The target is a response regulator transcription factor from Gammaproteobacteria, possibly just one domain of it.

Target sequence: MNRILVVEDDPEISEPLLRLLEANNFQVLHCFSGEQVFPAIAQFKPSLILLDIVLPVIDGLQICQDVRLNSDIPIIIMSAKASYSDRLDGFKMGADDFVCKPFSMSELVLRINSVMKRSKSRIS

Starting binder: PSNEEYLEEILRLGEALGKISKEEFLRRVKEVLRNSSLPEEAIREIEAMAEMYAKNPRLKLYFKALVRRYIKQLQ

Here is the predicted structure of the unmutated complex.
Amino acid sequence: MNRILVVEDDPEISEPLLRLLEANNFQVLHCFSGEQVFPAIAQFKPSLILLDIVLPVIDGLQICQDVRLNSDIPIIIMSAKASYSDRLDGFKMGADDFVCKPFSMSELVLRINSVMKRSKSRIS
Amino acid sequence: PSNEEYLEEILRLGEALGKISKEEFLRRVKEVLRNSSLPEEAIREIEAMAEMYAKNPRLKLYFKALVRRYIKQLQ
């Protein structure tokens, strides 16, 4: 199960991210905005969600909370905000990890694998 | 009626959920979409979101935002 839903409105971030994930043998689906997330979950059935906090229309923290209330899909938040309180807010909404922009691509892959490994242990 | 008018009717149906049953809401949404000339992808997305909204009223914001996104694409 290597399906990743990427929720990111900035193509300068999403385009290289999608290429990286595909090079690491993940299947990816890309959402530009928050209203696409729930239909994408139903159709694509992702193993993990990469979620930008700053999105048009619907706030990423709200999306994180709503996804967590409806499923156990692991969530990694991507944010330019790195403060302790920003990280705490993400974890309070149910995120499994948090990465700061700009992020190392190798770090991101390691975090994805770590989160997915923990999720598999708990679910099975 | 235009695709925009059909999508506006779907928004009105979303506001009526609670006054009409979940079954009636979903039936009418599907009927409106079937009468439209929207792309099949849009129809599948709106139907999926309507089903999720009918099960969980908290998702009203997502339903409205998705339908409004398609209205914007027609403008």
């Amino acid at each position: 199960m290597n399906r990743i839903l990427v929720v990111e409105d900035d193509p300068e971030i999403s385009e290289p991210l999608l290429r990286l994930l595909e090079a690491n043998n993940f299947q990816v689906l890309h959402c530009f905005s928050g209203e696409q997330v729930f239909p994408a979950i139903a159709q694509f059935k992702p193993s993990l969600i990469l979620l930008d906090i700053v999105l048009p229309v619907i706030d990423g923290l709200q999306i994180c909370q709503d996804v967590r209330l409806n499923s156990d899909i692991p969530i990694i938040i991507m944010s330019a905000k790195a403060s302790y309180s920003d990280r705490l807010d993400g974890f309070k909404m149910g995120a499994d990890d948090f990465v700061c922009k700009p992020f190392s691509m190798s770090e991101l892959v390691l975090r994805i694998n770590s989160v997915m490994k923990r999720s598999k242990s708990r679910i099975s | 009626p235009s695709n925009e008018e059909y999508l506006e009717e779907i928004l009105r149906l979303g506001e009526a959920l609670g006054k009409i049953s979940k079954e009636e809401f979903l039936r009418r949404v599907k009927e409106v979409l079937r009468n439209s000339s929207l792309p099949e992808e849009a129809i599948r997305e709106i139907e999926a979101m309507a089903e999720m909204y009918a099960k969980n009223p908290r998702l009203k914001l997502y339903f409205k935002a998705l339908v409004r996104r398609y209205i914007k694409q027609l403008q």

All structures and outcomes here are computed, so experiments might show different effects on binding.

## Step 1: Y62F

Problem: Binder Tyr62, in helix 4, lies against target Phe38, Ile58, Ile63 and Asp66, and hydrogen-bonds to Asp66. What does the swap Y62F do?

Solution: Predicted binding is much weaker, and the model finds no reliable placement for the binder. Phenylalanine keeps the ring but lacks the hydroxyl, which suggests that the bond to Asp66 matters. The starting design remains the incumbent, the best so far.

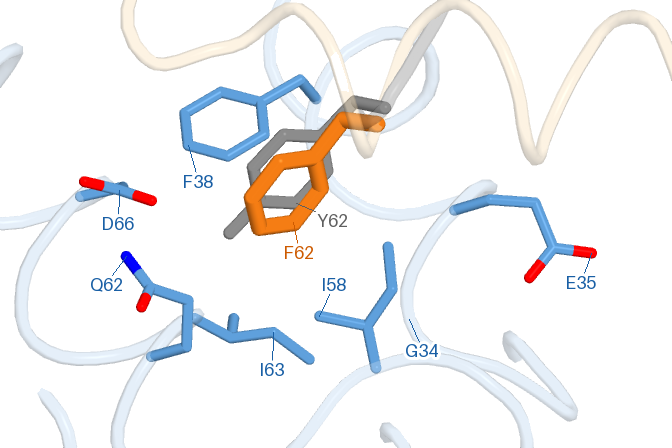
Y62F is shown near target Phe38, Ile58, Ile63 and Asp66, with the old side chain gray, the new one orange and target residues blue. Dashes in these pictures mark polar contacts in a single prediction; the text follows the consensus of the predictions, so the two can differ.

## Step 2: A65K

Problem: Binder Ala65, in helix 4, rests against target Glu35. How does A65K fare?

Solution: Computed binding is about level, so the swap is not kept. Lys65 touches target Val57 instead and forms no salt bridge with Glu35. Binder Ala48 and Met52 pick up target Gln43 and Ala42, respectively. Position 65 seems to have room for a long side chain without profiting from it.

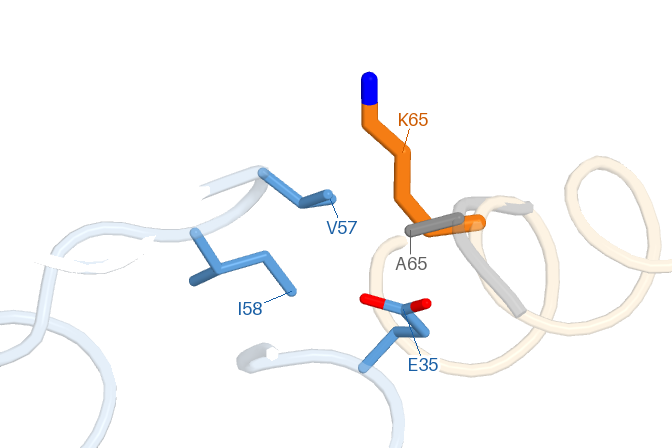
A65K is shown with target Glu35, Val57 and Ile58.

## Step 3: Y62N

Problem: Y62N puts a small amide where the binder's tyrosine meets target Phe38, Ile58, Ile63 and Asp66. What follows?

Solution: The modelled interaction gets far weaker, with no dependable pose, and Tyr62 stays. Asparagine can form hydrogen bonds, but it is probably too short to reach Asp66 and too polar for the hydrophobic surface nearby.

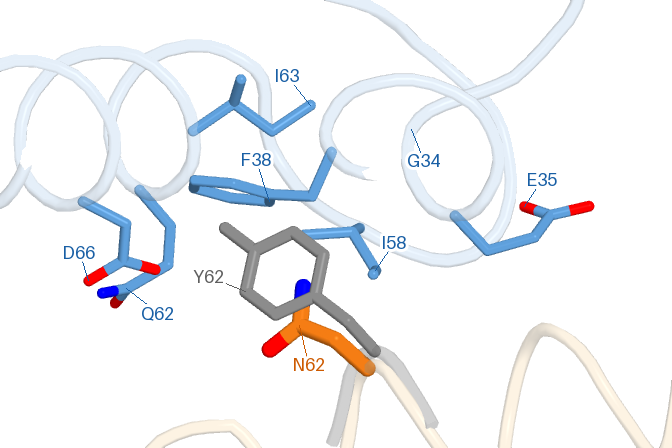
Y62N is laid onto the earlier pose, near target Phe38, Ile58, Ile63 and Asp66.

## Step 4: R58S, A65E, R69K

Problem: Binder loop residue Arg58 forms a salt bridge with target Asp66 and touches Leu69. In helix 4, Ala65 meets target Glu35, while Arg69 pairs with Glu35 and touches Gln36. What do R58S, A65E and R69K do together?

Solution: Predicted binding hardly changes, and the incumbent stands. Ser58 only grazes target Asn70, Glu65 touches Val57, and Lys69 preserves the salt bridge to Glu35. The Arg58 bridge appears dispensable, although the other swaps could be masking a cost.

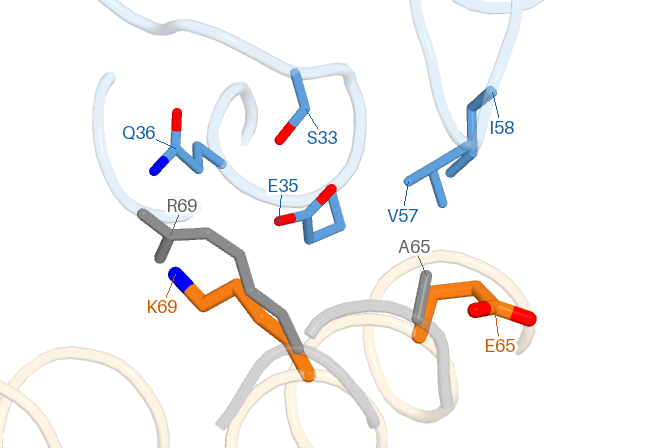
R69K and A65E are shown with target Ser33, Glu35, Gln36 and Val57.

## Step 5: L59E

Problem: Binder Leu59, in the loop before helix 4, sits against target Phe38. What is the effect of L59E?

Solution: Computed binding goes down sharply, and the complex can no longer be modelled with confidence. Pressing a carboxylate against an aromatic ring, with the acidic target Asp66 nearby, is likely to be costly. Leu59 is retained.

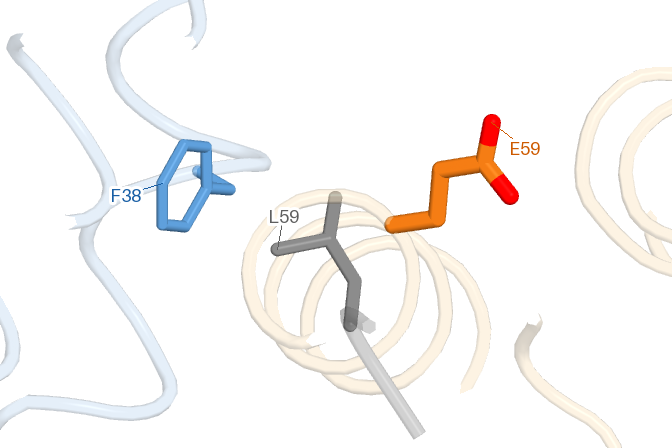
L59E is laid onto the earlier pose beside target Phe38.

## Step 6: E45W

Problem: Binder Glu45, in helix 3, touches target Pro39. What happens with E45W?

Solution: Predicted binding is stronger, and this design becomes the incumbent. Trp45 spreads across target Gln36, Pro39 and Ala40. Aromatic rings stack well on proline, and the broad indole probably buries more of this surface than glutamate can.

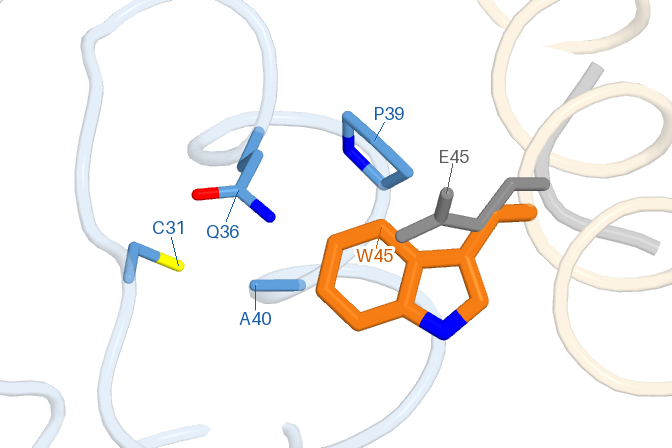
E45W is shown with target Gln36, Pro39 and Ala40.

## Step 7: L61K

Problem: Binder Leu61, in helix 4, leans on target Ile58. How does the design respond to L61K?

Solution: Computed binding goes up, so Lys61 joins Trp45 in the incumbent. The lysine only brushes target Gln62 and Asp66, while binder Met52 gains Ala42. A positive charge near Asp66 may help, but these light contacts do not clearly explain the gain.

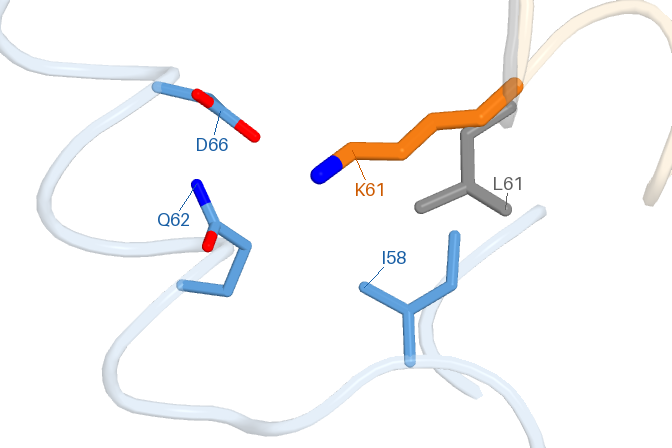
L61K is shown with target Ile58, Gln62 and Asp66.

## Step 8: K19E, V32A, M52Y

Problem: Binder Lys19, in a loop, and Val32, in helix 2, make no lasting contact with the target. Met52, in helix 3, touches target Phe38 and Ala42. What comes of combining K19E, V32A and M52Y?

Solution: The modelled interaction gets much weaker, and all three swaps are dropped. Tyr52 touches target Phe38 and Pro39 and hydrogen-bonds to the Phe38 backbone. Binder Tyr53 moves onto Glu35 and Pro39, while Trp45 loses Pro39 and Ala40. The binder seems to have shifted. Glu19 and Ala32 stay clear of the target but could disturb the fold, so no single swap can be blamed.

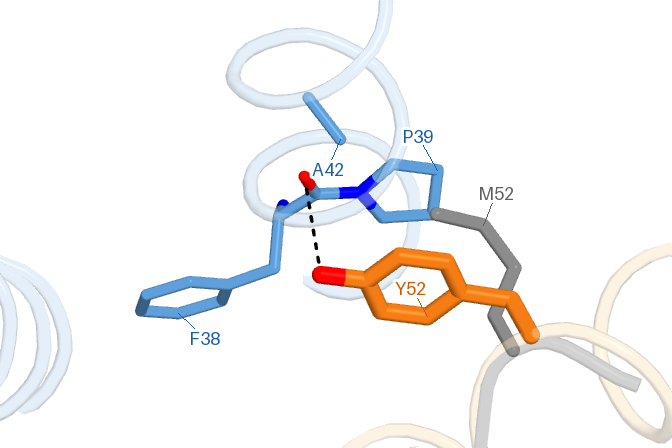
M52Y is shown with target Phe38, Pro39 and Ala42, with the old binder laid onto the new pose.

## Step 9: R44L, K61R, L66Q

Problem: Binder Arg44, in helix 3, skims target Gln43. In helix 4, Lys61 lightly meets target Gln62 and Asp66, and Leu66 lies against Glu35. How do R44L, K61R and L66Q fare as a set?

Solution: Predicted binding is far weaker, with no trustworthy pose, and the incumbent holds. Replacing the hydrophobic Leu66 with an amide is a plausible cause, but this step cannot separate it from the other swaps.

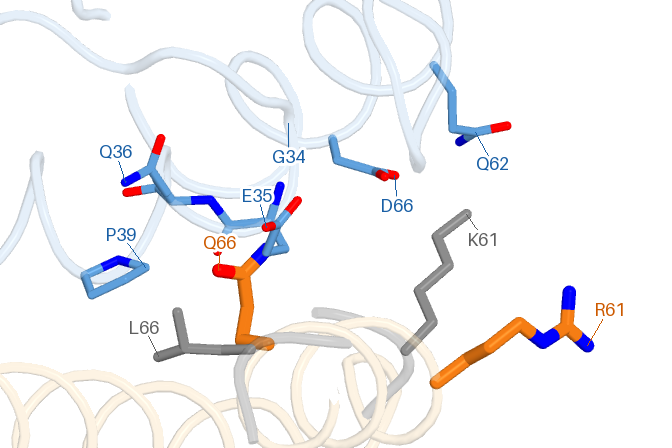
L66Q and K61R are laid onto the earlier pose, near target Glu35, Pro39, Gln62 and Asp66.

## Step 10: M52Y, N56S, R68E

Problem: Binder Met52 touches target Phe38 and Ala42, loop residue Asn56 hydrogen-bonds to target Asn70, and Arg68, in helix 4, has no regular partner on the target. What do M52Y, N56S and R68E do together?

Solution: The modelled interaction gets stronger, and all three enter the incumbent. Tyr52 lies against Phe38, Ser56 keeps the bond to Asn70, and Glu68 stays off the target. Elsewhere, binder Arg44 gains a hydrogen bond to Gln43 and Leu59 reaches Asp66, while Ala48 leaves Gln43 and Arg69 packs less against Glu35. Better seating may explain the gain, but the credit belongs to the set. Tyr52 alone evidently does not account for the loss in step 8.

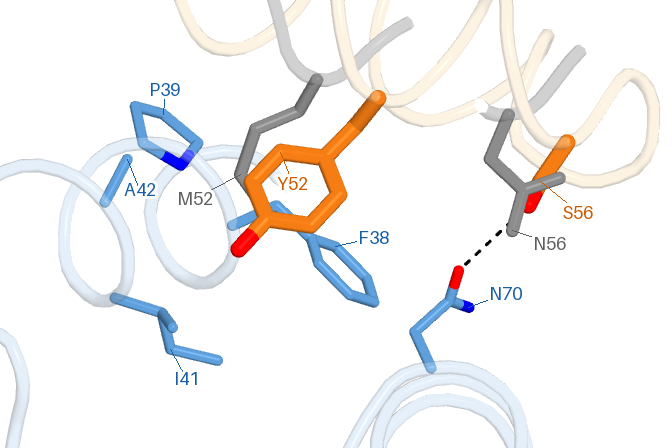
M52Y and N56S are shown with target Phe38, Pro39, Ala42 and Asn70.

## Step 11: R34K

Problem: Binder Arg34, in helix 2, makes no persistent contact with the target. What does R34K do?

Solution: Computed binding is essentially unchanged, and the swap is not adopted. Lys34 also stays away from the target and carries the same charge, which probably explains the indifference.

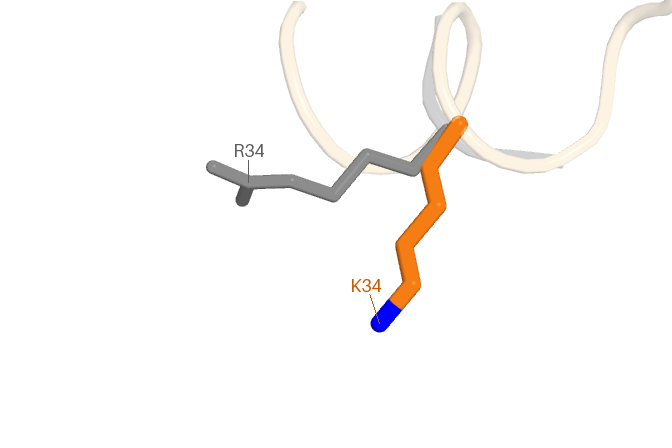
R34K is shown, with no target residue close enough to draw.

## Step 12: R44L, W45L, M49V

Problem: In binder helix 3, Arg44 hydrogen-bonds to target Gln43, Trp45 covers Gln36, Pro39 and Ala40, and Met49 touches Phe38 and Pro39. What follows from R44L, W45L and M49V?

Solution: Computed binding goes down steeply, leaving the incumbent in place. Leu44 has no stable contact, and Leu45 and Val49 reach only Pro39. New polar links form, from binder Arg58 to Gln65 and from Lys61 to Asp66, but binder Leu66 loses Glu35. The smaller side chains probably leave the surface around Phe38 and Pro39 poorly covered, though each swap's share is unknown.

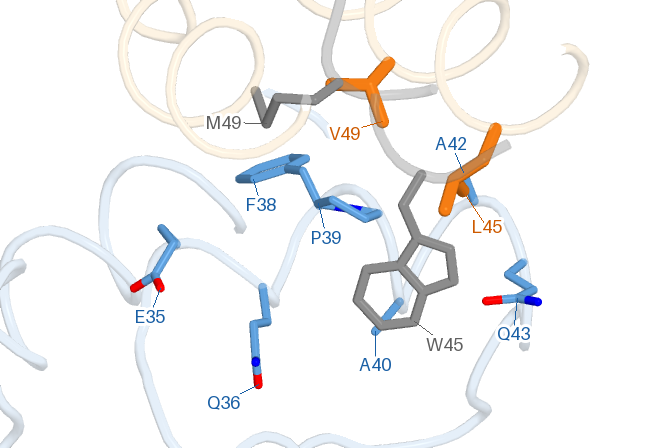
W45L and M49V are shown with target Gln36, Phe38, Pro39 and Ala40.

## Step 13: L66D

Problem: Binder Leu66 rests on target Glu35. What is the result of L66D?

Solution: Predicted binding is much weaker, and no convincing complex emerges. Aspartate likely gives up leucine's packing while placing a negative charge beside that of Glu35. This fits the suspicion about L66Q in step 9, without confirming it. Leu66 stays.

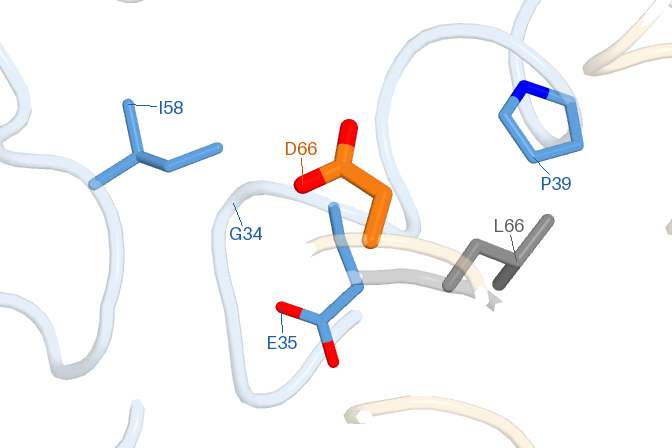
L66D is laid onto the earlier pose, near target Gly34, Glu35, Pro39 and Ile58.

## Step 14: M49Q

Problem: Binder Met49 lies across target Phe38 and Pro39. How does M49Q fare?

Solution: The modelled interaction gets far weaker and the binder's placement becomes uncertain, so Met49 is kept. Glutamine is similar in length, which points to polarity as the trouble: its amide would probably be buried against nonpolar rings with no good partner.

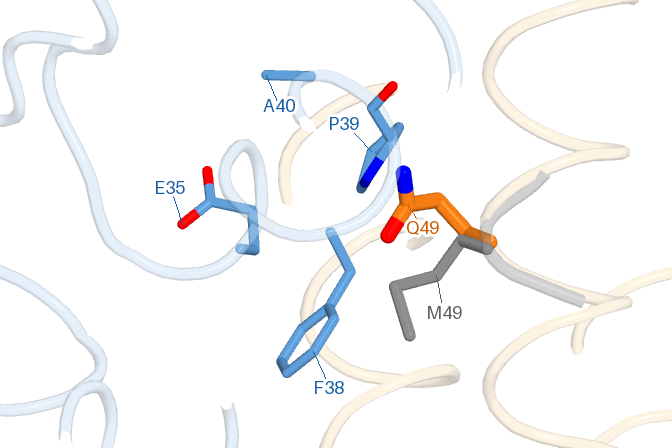
M49Q is laid onto the earlier pose, near target Glu35, Phe38, Pro39 and Ala40.

## Step 15: Y52F

Problem: Binder Tyr52 sits against target Phe38. What does removing its hydroxyl with Y52F do?

Solution: Predicted binding stays about the same, and the incumbent keeps its tyrosine. Phe52 makes the same contact with Phe38. Unlike at position 62, the hydroxyl has no hydrogen bond to the target to lose, so the ring seems sufficient.

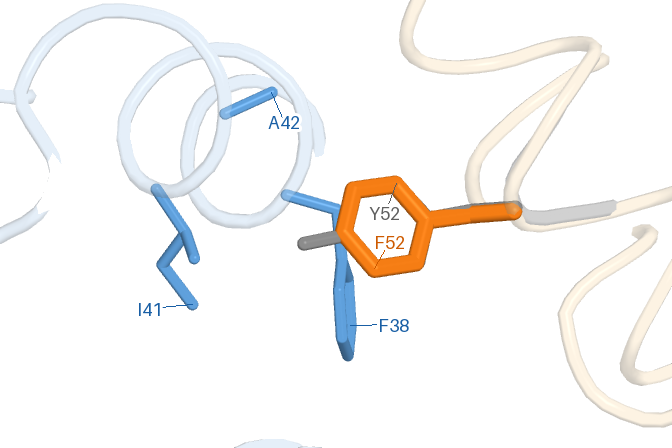
Y52F is shown with target Phe38, Ile41 and Ala42.

## Step 16: Y62L

Problem: In the incumbent, binder Tyr62 touches target Gly34, Phe38, Ile58, Ile63 and Asp66, and hydrogen-bonds to Asp66. What happens with Y62L?

Solution: Computed binding goes down, and the swap is rejected. Leu62 touches Glu35, Phe38 and Ile58 but misses Ile63 and Asp66. Like phenylalanine and asparagine, it probably cannot supply packing and the Asp66 bond together. The contacts do not explain why this loss is milder, though the earlier swaps were made in a different incumbent.

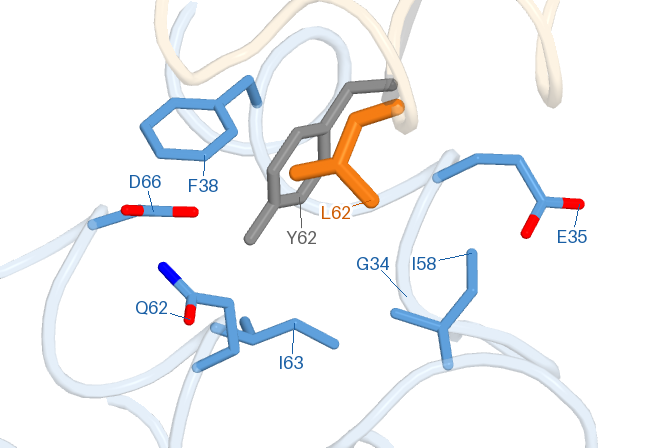
Y62L is shown with target Glu35, Phe38, Ile58, Ile63 and Asp66.

## Step 17: Y52H

Problem: Y52H places a smaller, more polar ring where binder Tyr52 meets target Phe38. What is the effect?

Solution: Predicted binding is weaker, so Tyr52 remains. His52 still touches Phe38 and adds a hydrogen bond to its backbone. Since phenylalanine does as well as tyrosine, hydrophobic bulk seems to count for more here than that bond.

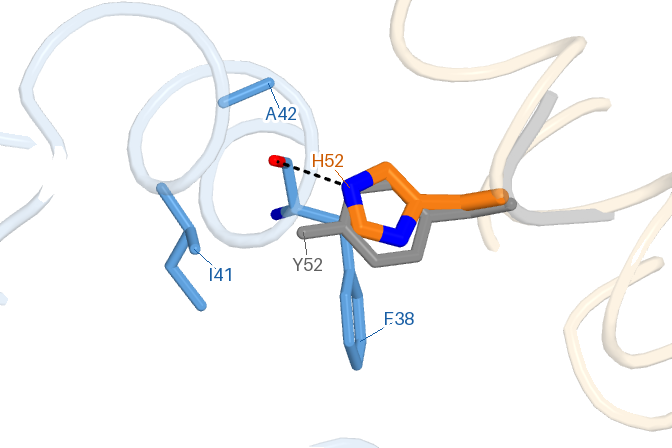
Y52H is shown with target Phe38, Ile41 and Ala42.

## The final design

The best design is the incumbent from step 10, carrying E45W, M52Y, N56S, L61K and R68E. Its predicted binding is far stronger than that of the start, and its interface is modelled with confidence.

Final binder: PSNEEYLEEILRLGEALGKISKEEFLRRVKEVLRNSSLPEEAIRWIEAMAEYYAKSPRLKKYFKALVERYIKQLQ

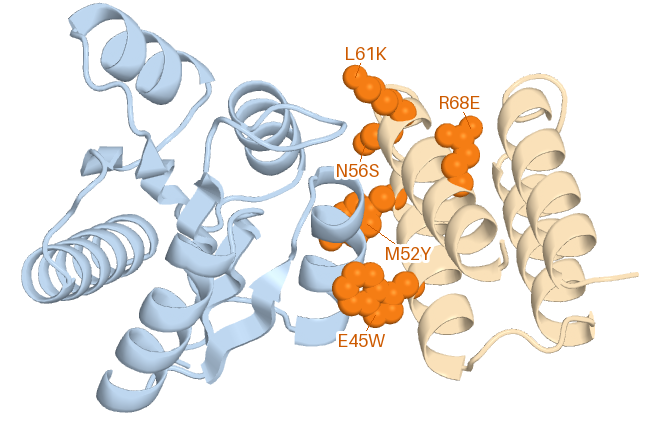
The whole final complex is shown with the target pale blue, the binder pale orange and side chains that differ from the start as orange spheres.

## What this target wants

The predictions favor hydrophobic cover over target Phe38 and Pro39: tryptophan at binder position 45, methionine at 49, tyrosine or phenylalanine at 52, and leucine at 59. They also favor tyrosine at 62, whose ring meets Phe38, Ile58 and Ile63 while its hydroxyl bonds to Asp66, and leucine at 66 against Glu35.

The rim is more polar. Lysine is preferred to leucine at binder position 61, while Arg44, Ser56, Arg58 and Arg69 pair with target Gln43, Asn70, Asp66 and Glu35, respectively, though their separate contributions are untested. Positions 34 and 65 tolerate the swaps tried.

The predictions argue against acids at binder positions 59 and 66, glutamine at 49, histidine at 52, shrinking the helix 3 side chains together, and every tested replacement for Tyr62.